Variants of an antibody Fv against a peptidase M23 domain-containing protein

The target was a peptidase M23 domain-containing protein, with this sequence: MTATISLEYPFTGRWIAHNSPADRVPSHRTELFATALAIDFLPVDARGRTAPVTLGSLVRPEPPERFTGFGRAVLAPADGVVVAVSGAAFDHPAYRGLPSIRYAATQRNRISSGWKALAGNHVLIDCGGPGGGAIVALCHLRHGSIEVEIGQQLRSGERIGRCGNTGNSTEPHVHIQAMDGPDPRTARPVPMTFKGSLPHNREIVDCR

The starting antibody Fv, numbered sequentially along each chain, was: VH: EVTLKESGPALVKPTQTLTLTCTFSGFSFTGLIEYIGWIRQPPGKALEWLANIRIDDAKDYNPSLKNRLTISKDTSKNQVVLTMTNMDPVDTATYYCARLSIIRESVWGQGTMVTVSS VL: DIQMTQSPSSLSASVGDRVTITCLASEDIGIFLAWYQQKPGKAPKLLIYALSILSSGVPSRFSGSGSGTDYTLTISSLQPEDFATYYCQQYFSFPWTFGGGTKVEIK

Co-folded model of the target and the binder:
């Protein structure tokens, strides 16, 4: 019997799944920081793009404001209590095309700075549910956007903050992981479902 | 009502293996962030966490004692068993089992005193 | 490993006094701190978990506070049944660790 936390999607609108554990475990190609079962969601426009592609996007970093999903609301994926908030990180440029190669080349330095640096702005929620509970992290939140505080009780669908590009992120997206404890260095990942299933890579989820 | 009771020998000789059993009732072993764990306290000294086990058989051990500890469970009997090898007089302590949780109150057994001497 | 340093190691106080016990963590443990009371010959009793949440049946004269690495247990008006040894415990990261204890004595 697998102990899985059942969640709702932490957003509305059109998002594309990336690094899904439905296709690969460890989903992020590492066991570090309890990320083996984590998933990324990238907000997209009607054409499935995160931002328009231009010649400039291939050769230089882009402001995160250019991305259609920068600033989209991020919602509580279940009823729960906020147990941690970190909101001081600044959004950085997005790295697509050639700039992403340089960003990837510095990955080791970013990992050595620890999970909080990688997660950027984040909220941890102590979520209950069938089969037990888990600590759920929502990461890469926009600077200044977190609307919740430690101890606050949340209902599924309540706004937590907004999608940003903080921490270890190449472009605006939401990283979500569930864990069996609050410290990703020693916790184990917990499997998640969203509305009873788990999207595959490149699957567009359109939530109302 | 959650209850836990420790059982095992009160006296163990040096080098012997200690086996302690925790029998529990009043809760289901259902969550991934709930554990049955063991904590010990030498006379007059602070509490020391030893090991945890949860329903999916995930186990955590105190690194300072890792090579000496084994924790296992038998859910059909509502029991958790701790084994500690190569006992030494410094291991004399009261041993507690407890239901431990990230999200709920802990519940402790009353403890069992284990003396290690010749 | 996260070390928990508790002070004072002992104190004497009178019934009715306000008592404060501190616990320092070697790193930020957030809200994942518990306080236990232990009387001689008895198992530890949980007083507070999640930094400030009172365990069932614990009198409201007990309170917990703190942030980051600095944590405090306060007894607002000490009662005769409150003299005991008090321990803090972090459960943020394995291995879970306890403070060295604070013995509270009458007088």
């Amino acid at each position: 019997m697998t102990a899985t936390i059942s969640l709702e999607y932490p957003f509305t609108g059109r998002w594309i799944a990336h690094n899904s554990p439905a296709d690969r475990v460890p989903s992020h190609r590492t066991e570090l920081f309890a990320t083996a079962l984590a998933i990324d969601f990238l907000p997209v426009d009607a054409r499935g793009r995160t931002a328009p592609v231009t010649l400039g996007s291939l050769v230089r970093p882009e402001p995160p404001e250019r991305f259609t999903g920068f600033g989209r609301a991020v919602l509580a994926p279940a009823d729960g209590v906020v147990v941690a908030v970190s909101g001081a990180a600044f959004d950085h440029p997005a790295y697509r095309g050639l700039p992403s190669i340089r960003y990837a080349a510095t990955q080791r330095n970013r990992i050595s700075s620890g999970w909080k640096a990688l997660a950027g702005n984040h909220v941890l929620i102590d979520c209950g549910g069938p089969g037990g509970g888990a600590i759920v992290a929502l990461c890469h939140l926009r600077h200044g956007s977190i609307e919740v505080e430690i101890g606050q009780q949340l209902r599924s669908g309540e706004r937590i903050g907004r999608c940003g590009n903080t921490g270890n992120s190449t472009e605006p997206h939401v990283h979500i992981q569930a864990m069996d404890g609050p410290d990703p260095r020693t916790a184990r990942p917990v499997p998640m479902t969203f509305k009873g299933s788990l999207p595959h890579n490149r699957e567009i989820v359109d939530c109302r | 009502e959650v209850t836990l009771k420790e059982s095992g020998p009160a006296l163990v000789k040096p080098t012997q293996t200690l086996t302690l059993t925790c029998t529990f009732s009043g809760f289901s072993f259902t969550g991934l962030i709930e554990y049955i764990g063991w904590i010990r306290q030498p006379p007059g000294k602070a509490l020391e966490w030893l090991a945890n086990i949860r329903i999916d058989d995930a186990k955590d051990y105190n690194p300072s004692l890792k090579n000496r500890l084994t924790i296992s469970k038998d859910t059909s009997k509502n029991q958790v068993v701790l084994t500690m090898t190569n006992m030494d007089p410094v291991d004399t302590a009261t041993y507690y089992c407890a239901r431990l949780s990230i999200i709920r109150e802990s519940v402790w057994g009353q403890g069992t005193m284990v003396t290690v001497s010749s | 490993d996260i070390q928990m340093t508790q002070s004072p190691s002992s104190l004497s106080a009178s019934v009715g006094d306000r008592v404060t016990i501190t616990c320092l963590a070697s790193e930020d443990i957030g809200i994942f701190l518990a306080w236990y009371q232990q009387k001689p010959g008895k198992a530890p009793k949980l007083l507070i978990y999640a930094l400030s949440i009172l365990s069932s049946g614990v009198p409201s004269r007990f309170s917990g506070s703190g942030s980051g690495t600095d944590y405090t247990l306060t007894i607002s008006s000490l009662q005769p049944e409150d003299f005991a040894t008090y321990y803090c415990q972090q459960y943020f990261s394995f291995p879970w660790t306890f403070g060295g204890g604070t013995k509270v004595e009458i007088k």

Every structure and every effect on binding described here was predicted by computer, and none was measured.

Trial 1 was H:G31->Y (H: marks the heavy chain, L: the light chain, and target residues have no prefix). This CDR-H1 glycine only grazed G131 and G132. The modelled interface was essentially unchanged, so the starting design stayed. The tyrosine rested against G128, and H:Y35 gained a hydrogen bond to the D180 backbone, but these additions brought no evident benefit.

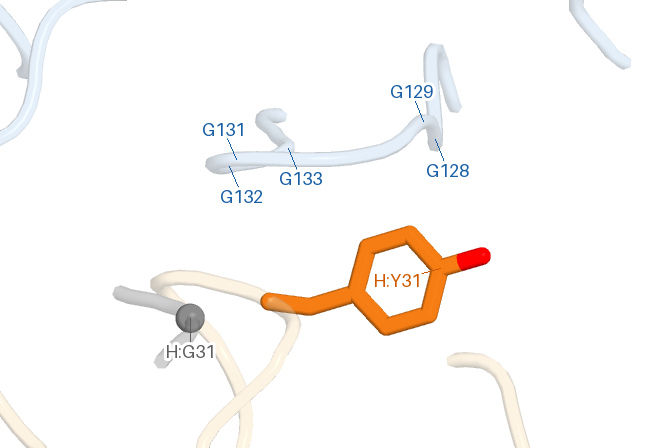
H:G31->Y near G128, G129 and G131 to G133, with the old side chain in gray, the new one in orange and target residues in blue. These views use one predicted model apiece and draw its polar contacts as dashes; the text goes by what most predictions agree on, which may be fewer bonds.

Trial 2 combined H:R54->Q + L:S93->R. The arginine formed a salt bridge with D180, although it lay near the like charge of R188, and the serine hydrogen-bonded to D183 and T186. The modelled interface deteriorated sharply, and the pair was dropped. No reliable binding pose emerged, so there were no new contacts to read. Losing the salt bridge or crowding the serine's small polar site could each have contributed.

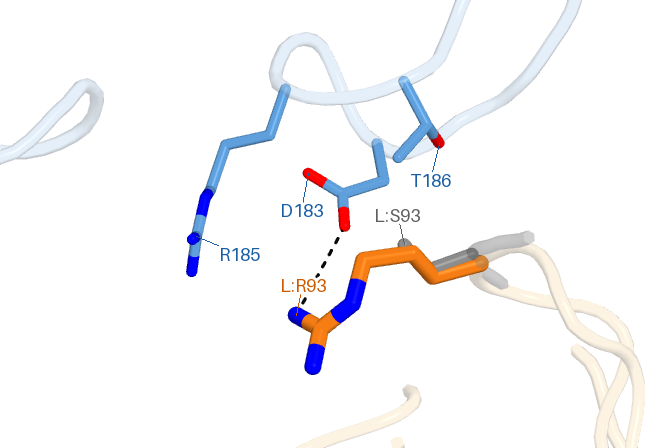
L:S93->R, shown with D183, R185 and T186.

In trial 3, the mutations were L:I31->Y + L:F94->Y. The isoleucine packed against V83, on a target strand, while the phenylalanine just brushed T186. The result was a large deterioration of the modelled interface, and neither was kept. L:Y31 lay against I150, and L:Y94 still hardly reached T186. The pose shifted, taking H:L32 off A3 and V190. Perhaps a ring was too bulky beside V83, though the mutations were not tested apart.

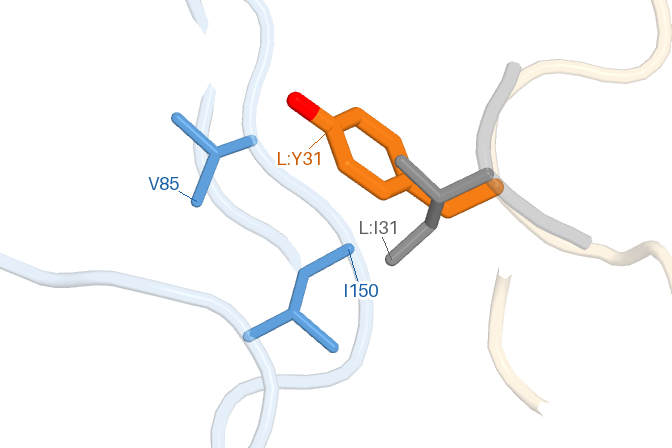
L:I31->Y near V85 and I150, with the old binder laid onto the new pose.

Trial 4 made H:T30->S + H:I33->S in CDR-H1. The threonine skimmed G131 and G132, and the isoleucine sat against G133 and D180. The modelled interface improved, making this the best design so far. H:S30 remained peripheral, but H:S33 hydrogen-bonded to the G133 backbone through both its own backbone and its hydroxyl. A glycine-rich loop leaves its backbone accessible, which plausibly suited a small polar partner, although the gain belonged to the pair.

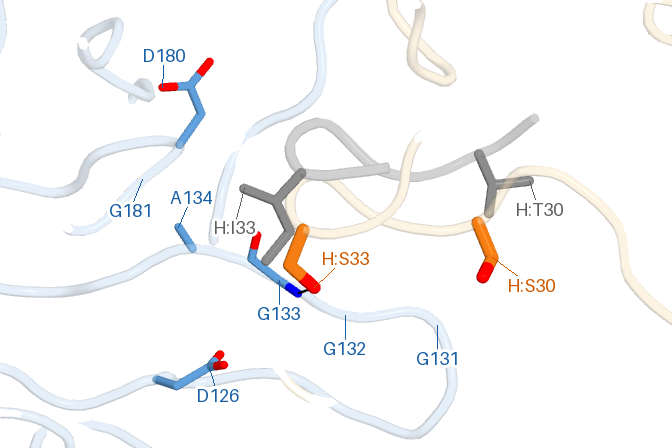
H:T30->S + H:I33->S, shown with D126, G131 to A134, D180 and G181.

Building on that design, trial 5 introduced H:S30->F + L:S93->V. The first serine lightly touched G131, and the second hydrogen-bonded to D183 and T186. Here the modelled interface deteriorated, so both serines stayed. The antibody adopted a different pose, with H:F30 on V81 and D126 and L:V93 only grazing R185. Valine has no hydroxyl to preserve those hydrogen bonds, and the new ring may also have favored another placement.

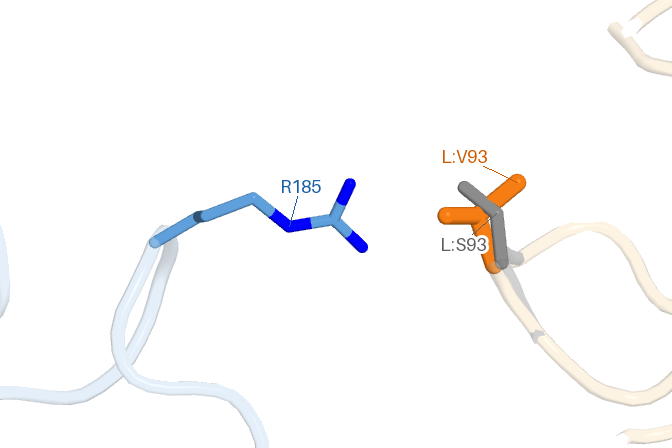
L:S93->V beside R185, with the old binder superimposed on the new pose.

Trial 6 paired H:A58->L + L:F92->P. The CDR-H2 alanine packed against R188, and the CDR-L3 phenylalanine covered P182 and D183. The modelled interface deteriorated severely, and the variant was set aside. In the altered pose, the leucine had no stable target contact and the proline reached only P182. Proline removes the aromatic surface and constrains the backbone, while leucine may not have fitted where alanine did; either could explain the loss.

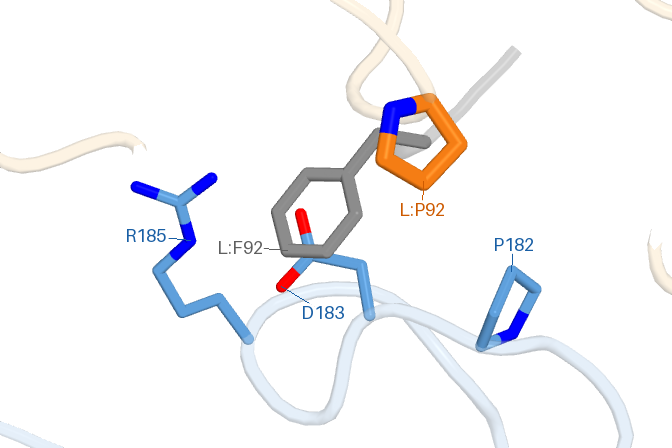
L:F92->P, shown with P182, D183 and R185.

For trial 7, the mutations were H:I103->H + L:F92->N. The CDR-H3 isoleucine lay against D126 and G132, and the phenylalanine against P182 and D183. A large deterioration of the modelled interface ruled out the pair. The histidine hydrogen-bonded to D126 and packed against G128, G133 and A134, but the asparagine retained only P182. The salt bridge from L:D28 to K116 and the hydrogen bond from L:S93 to T186 also disappeared. The light-chain losses may have outweighed the heavy-chain gains.

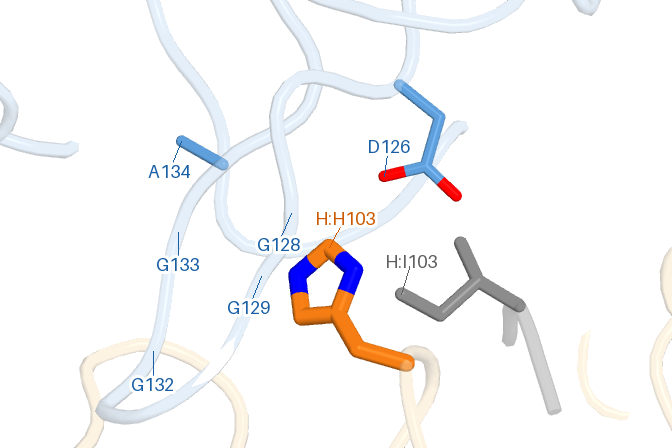
H:I103->H among D126, G128, G129 and G132 to A134.

Trial 8 tested H:S30->T + H:L32->F. The serine made only glancing contact with G131, whereas the leucine packed against A3 and V190 and shared a backbone hydrogen bond with G133. With these changes the modelled interface improved, and both were carried forward. The phenylalanine kept the leucine's contacts and added T4, the restored threonine brushed G131 and G132, and L:F94 settled against T186. Fuller packing by the larger ring was a plausible reason, though no variant isolated it.

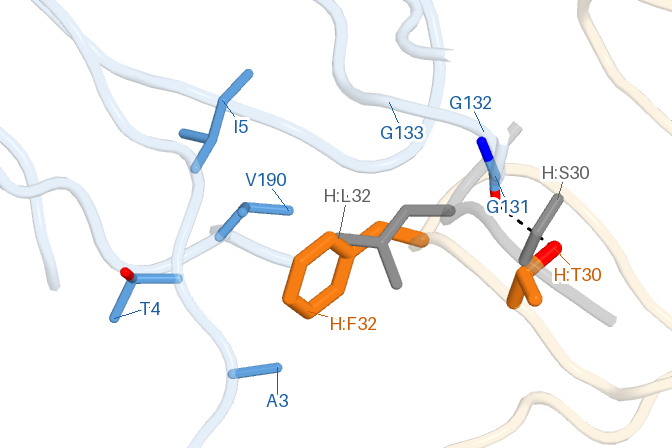
H:S30->T + H:L32->F, shown with A3, T4, I5, G131 to G133 and V190.

Trial 9 brought in H:D60->T + L:S93->N. The aspartate formed a salt bridge with R188 while sitting near the like charge of D180, and the serine still bonded to D183 and T186. The modelled interface deteriorated greatly, leaving the trial 8 design in place. The pose changed, the threonine found no lasting partner, and the asparagine scarcely met D183 and T186. Any relief of charge repulsion apparently failed to repay the lost polar contacts.

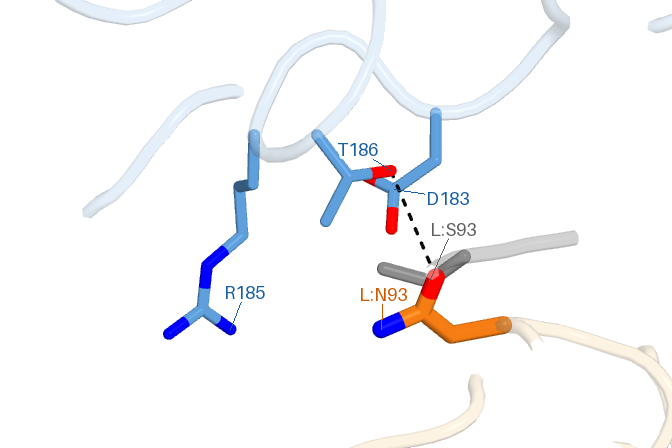
L:S93->N, shown with D183, R185 and T186.

Trial 10 was the single mutation L:Y91->I, at a CDR-L3 tyrosine that only just reached P182. The modelled interface deteriorated sharply, and the tyrosine was retained. The isoleucine made no consistent target contact, and the pose shifted, moving H:F32 from A3, T4 and G133 toward D126, G128 and G132. The tyrosine's slight contact did not explain so large an effect; it may have supported the antibody's own loops.

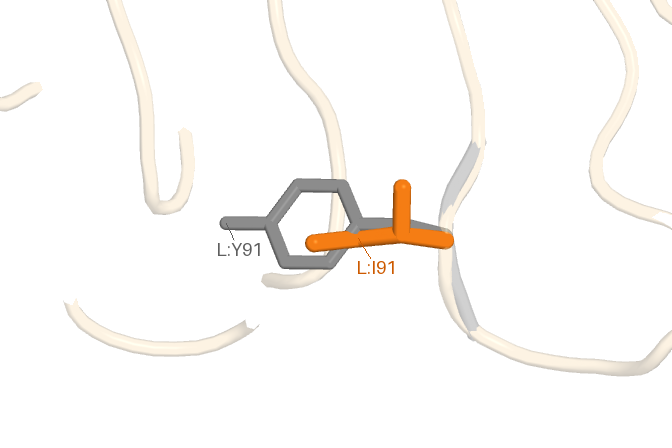
L:Y91->I, with the old binder laid onto the new pose and no target residue close enough to draw.

In trial 11, H:T30->H replaced the threonine that skimmed G131 and G132. This caused the modelled interface to deteriorate, and it was not kept. The histidine actually packed against G131, so the contacts gave no clear explanation. Together with the earlier phenylalanine variant, the result hinted that this position preferred a small side chain to a ring.

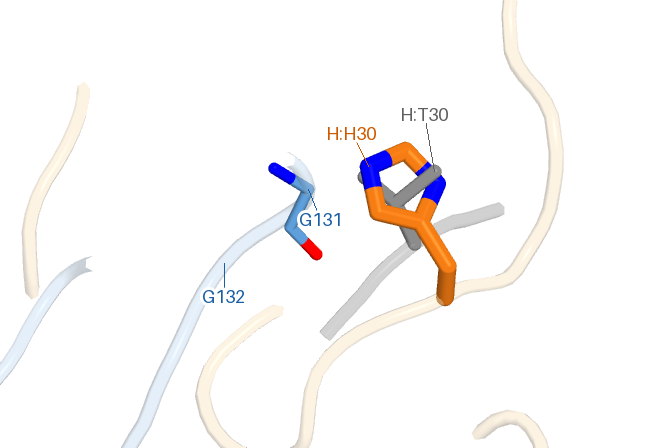
H:T30->H beside G131 and G132.

Trial 12 tested H:I103->R, where the isoleucine rested against D126 on a target strand. The modelled interface improved, and this became the best design so far. The arginine preserved the packing, formed a salt bridge with D126 and hydrogen-bonded to the G132 backbone. A long, positive side chain probably suited this acidic spot better than a hydrocarbon. That apparently outweighed losses elsewhere, including the contact of H:F32 with T4 and its backbone bond to G133.

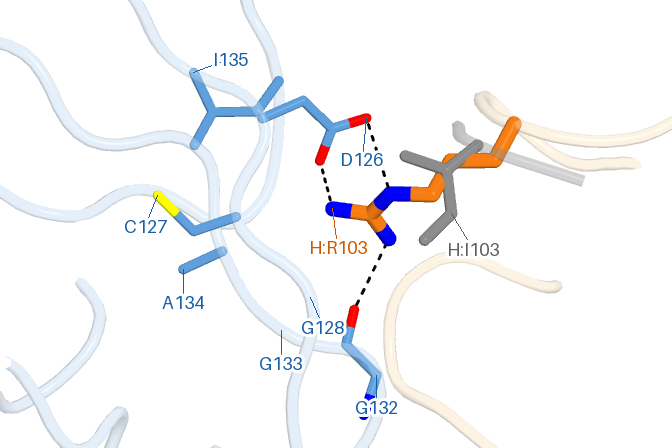
H:I103->R among D126 to G128 and G132 to I135.

Trial 13 made L:F32->I in CDR-L1, where the phenylalanine lay against V83 and P182. The deterioration of the modelled interface was large, and the mutation was discarded. Isoleucine kept only the P182 contact. Although still hydrophobic, a branched side chain lacks the flat aromatic face that stacks well on proline, and that may have been what mattered.

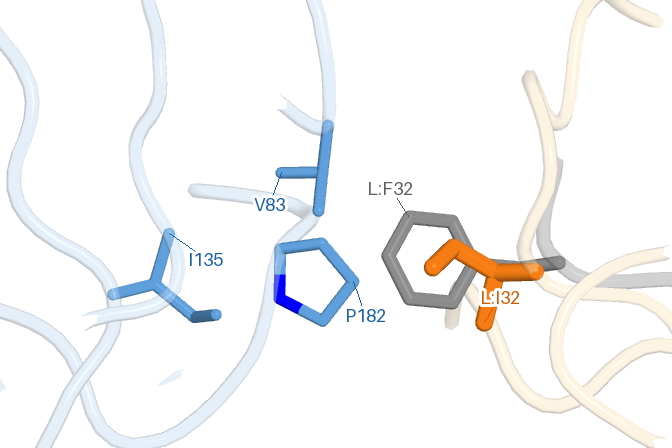
L:F32->I, shown with V83, I135 and P182.

Trial 14 tried L:F32->Y, at the same ring between V83 and P182. The modelled interface held about level, and phenylalanine stayed. Like isoleucine, tyrosine packed against P182 and lost V83, yet it carried no comparable penalty. The comparison suggested that an aromatic ring here counted for more than the V83 contact itself.

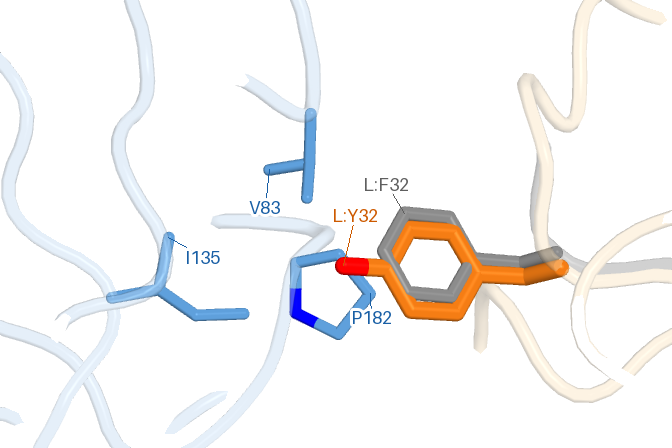
L:F32->Y, shown with V83, I135 and P182.

Trial 15 changed the neighboring residue with L:I31->D, replacing an isoleucine that packed against V83. The modelled interface deteriorated, so the best design so far stood. The aspartate left V83 and only grazed I150. L:D28 lost its salt bridge with K116, although H:F32 gained contact with T2. A charged group was probably a poor match for this hydrophobic patch, and it may have unsettled the nearby L:D28.

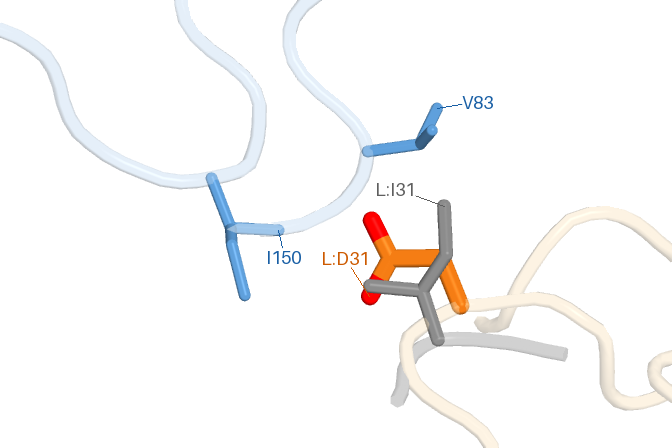
L:I31->D near V83 and I150.

Trial 16 was L:F94->H. The phenylalanine packed against T186 and hydrogen-bonded to it through its own backbone. There was little change in the modelled interface, and the mutation was not adopted. Histidine kept the backbone bond without the packing, while H:F32 gained T2 and H:R54 stopped packing against D180. The packing at L:94 therefore seemed to contribute little.

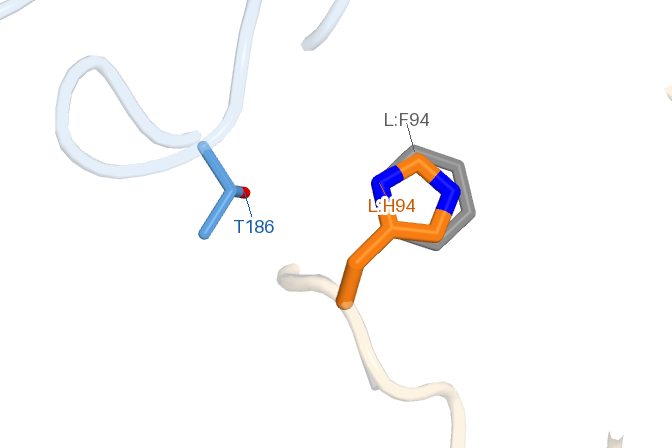
L:F94->H beside T186.

The best design overall came from trial 12 and differed from the start by H:L32->F + H:I33->S + H:I103->R, with H:30 back at threonine. Its modelled interface was greatly improved over the start and was predicted with confidence. Its sequence was: VH: EVTLKESGPALVKPTQTLTLTCTFSGFSFTGFSEYIGWIRQPPGKALEWLANIRIDDAKDYNPSLKNRLTISKDTSKNQVVLTMTNMDPVDTATYYCARLSIRRESVWGQGTMVTVSS VL: DIQMTQSPSSLSASVGDRVTITCLASEDIGIFLAWYQQKPGKAPKLLIYALSILSSGVPSRFSGSGSGTDYTLTISSLQPEDFATYYCQQYFSFPWTFGGGTKVEIK

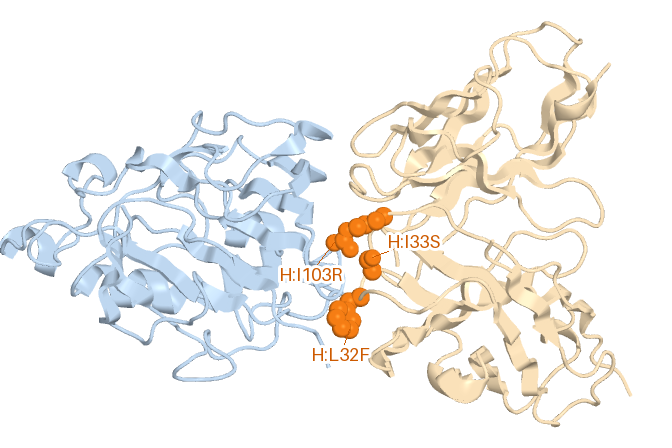
The whole final complex, with the target in pale blue, the binder in pale orange and the side chains that differ from the start as orange spheres.

So what did this target want from a binder? On the heavy chain, the predictions favored arginine at H:103, facing D126 and the G132 backbone. They also favored a small hydrogen-bonding residue at H:33 beside the glycine-rich loop and an aromatic one at H:32 against A3, although each arrived with a change at H:30. The best model retained complementary charges, with H:R54 on D180, H:D60 on R188, L:E27 on R185 and L:D28 on K116.

On the light chain, the predictions favored an aromatic ring at L:32 against P182, a hydrophobic isoleucine at L:31 against V83, and tyrosine at L:91 despite its slight contact. They also supported keeping L:F92 on P182 and D183, L:S93 on D183 and T186, and the small H:A58 on R188, though these were only changed in paired mutations. H:31 tolerated tyrosine and L:94 tolerated histidine. The changes to avoid, by these predictions, were rings at H:30, a negative charge at L:31, loss of the aromatic residues around P182, and combinations that stripped away the existing salt bridges and hydrogen bonds along the loop from D180 to R188.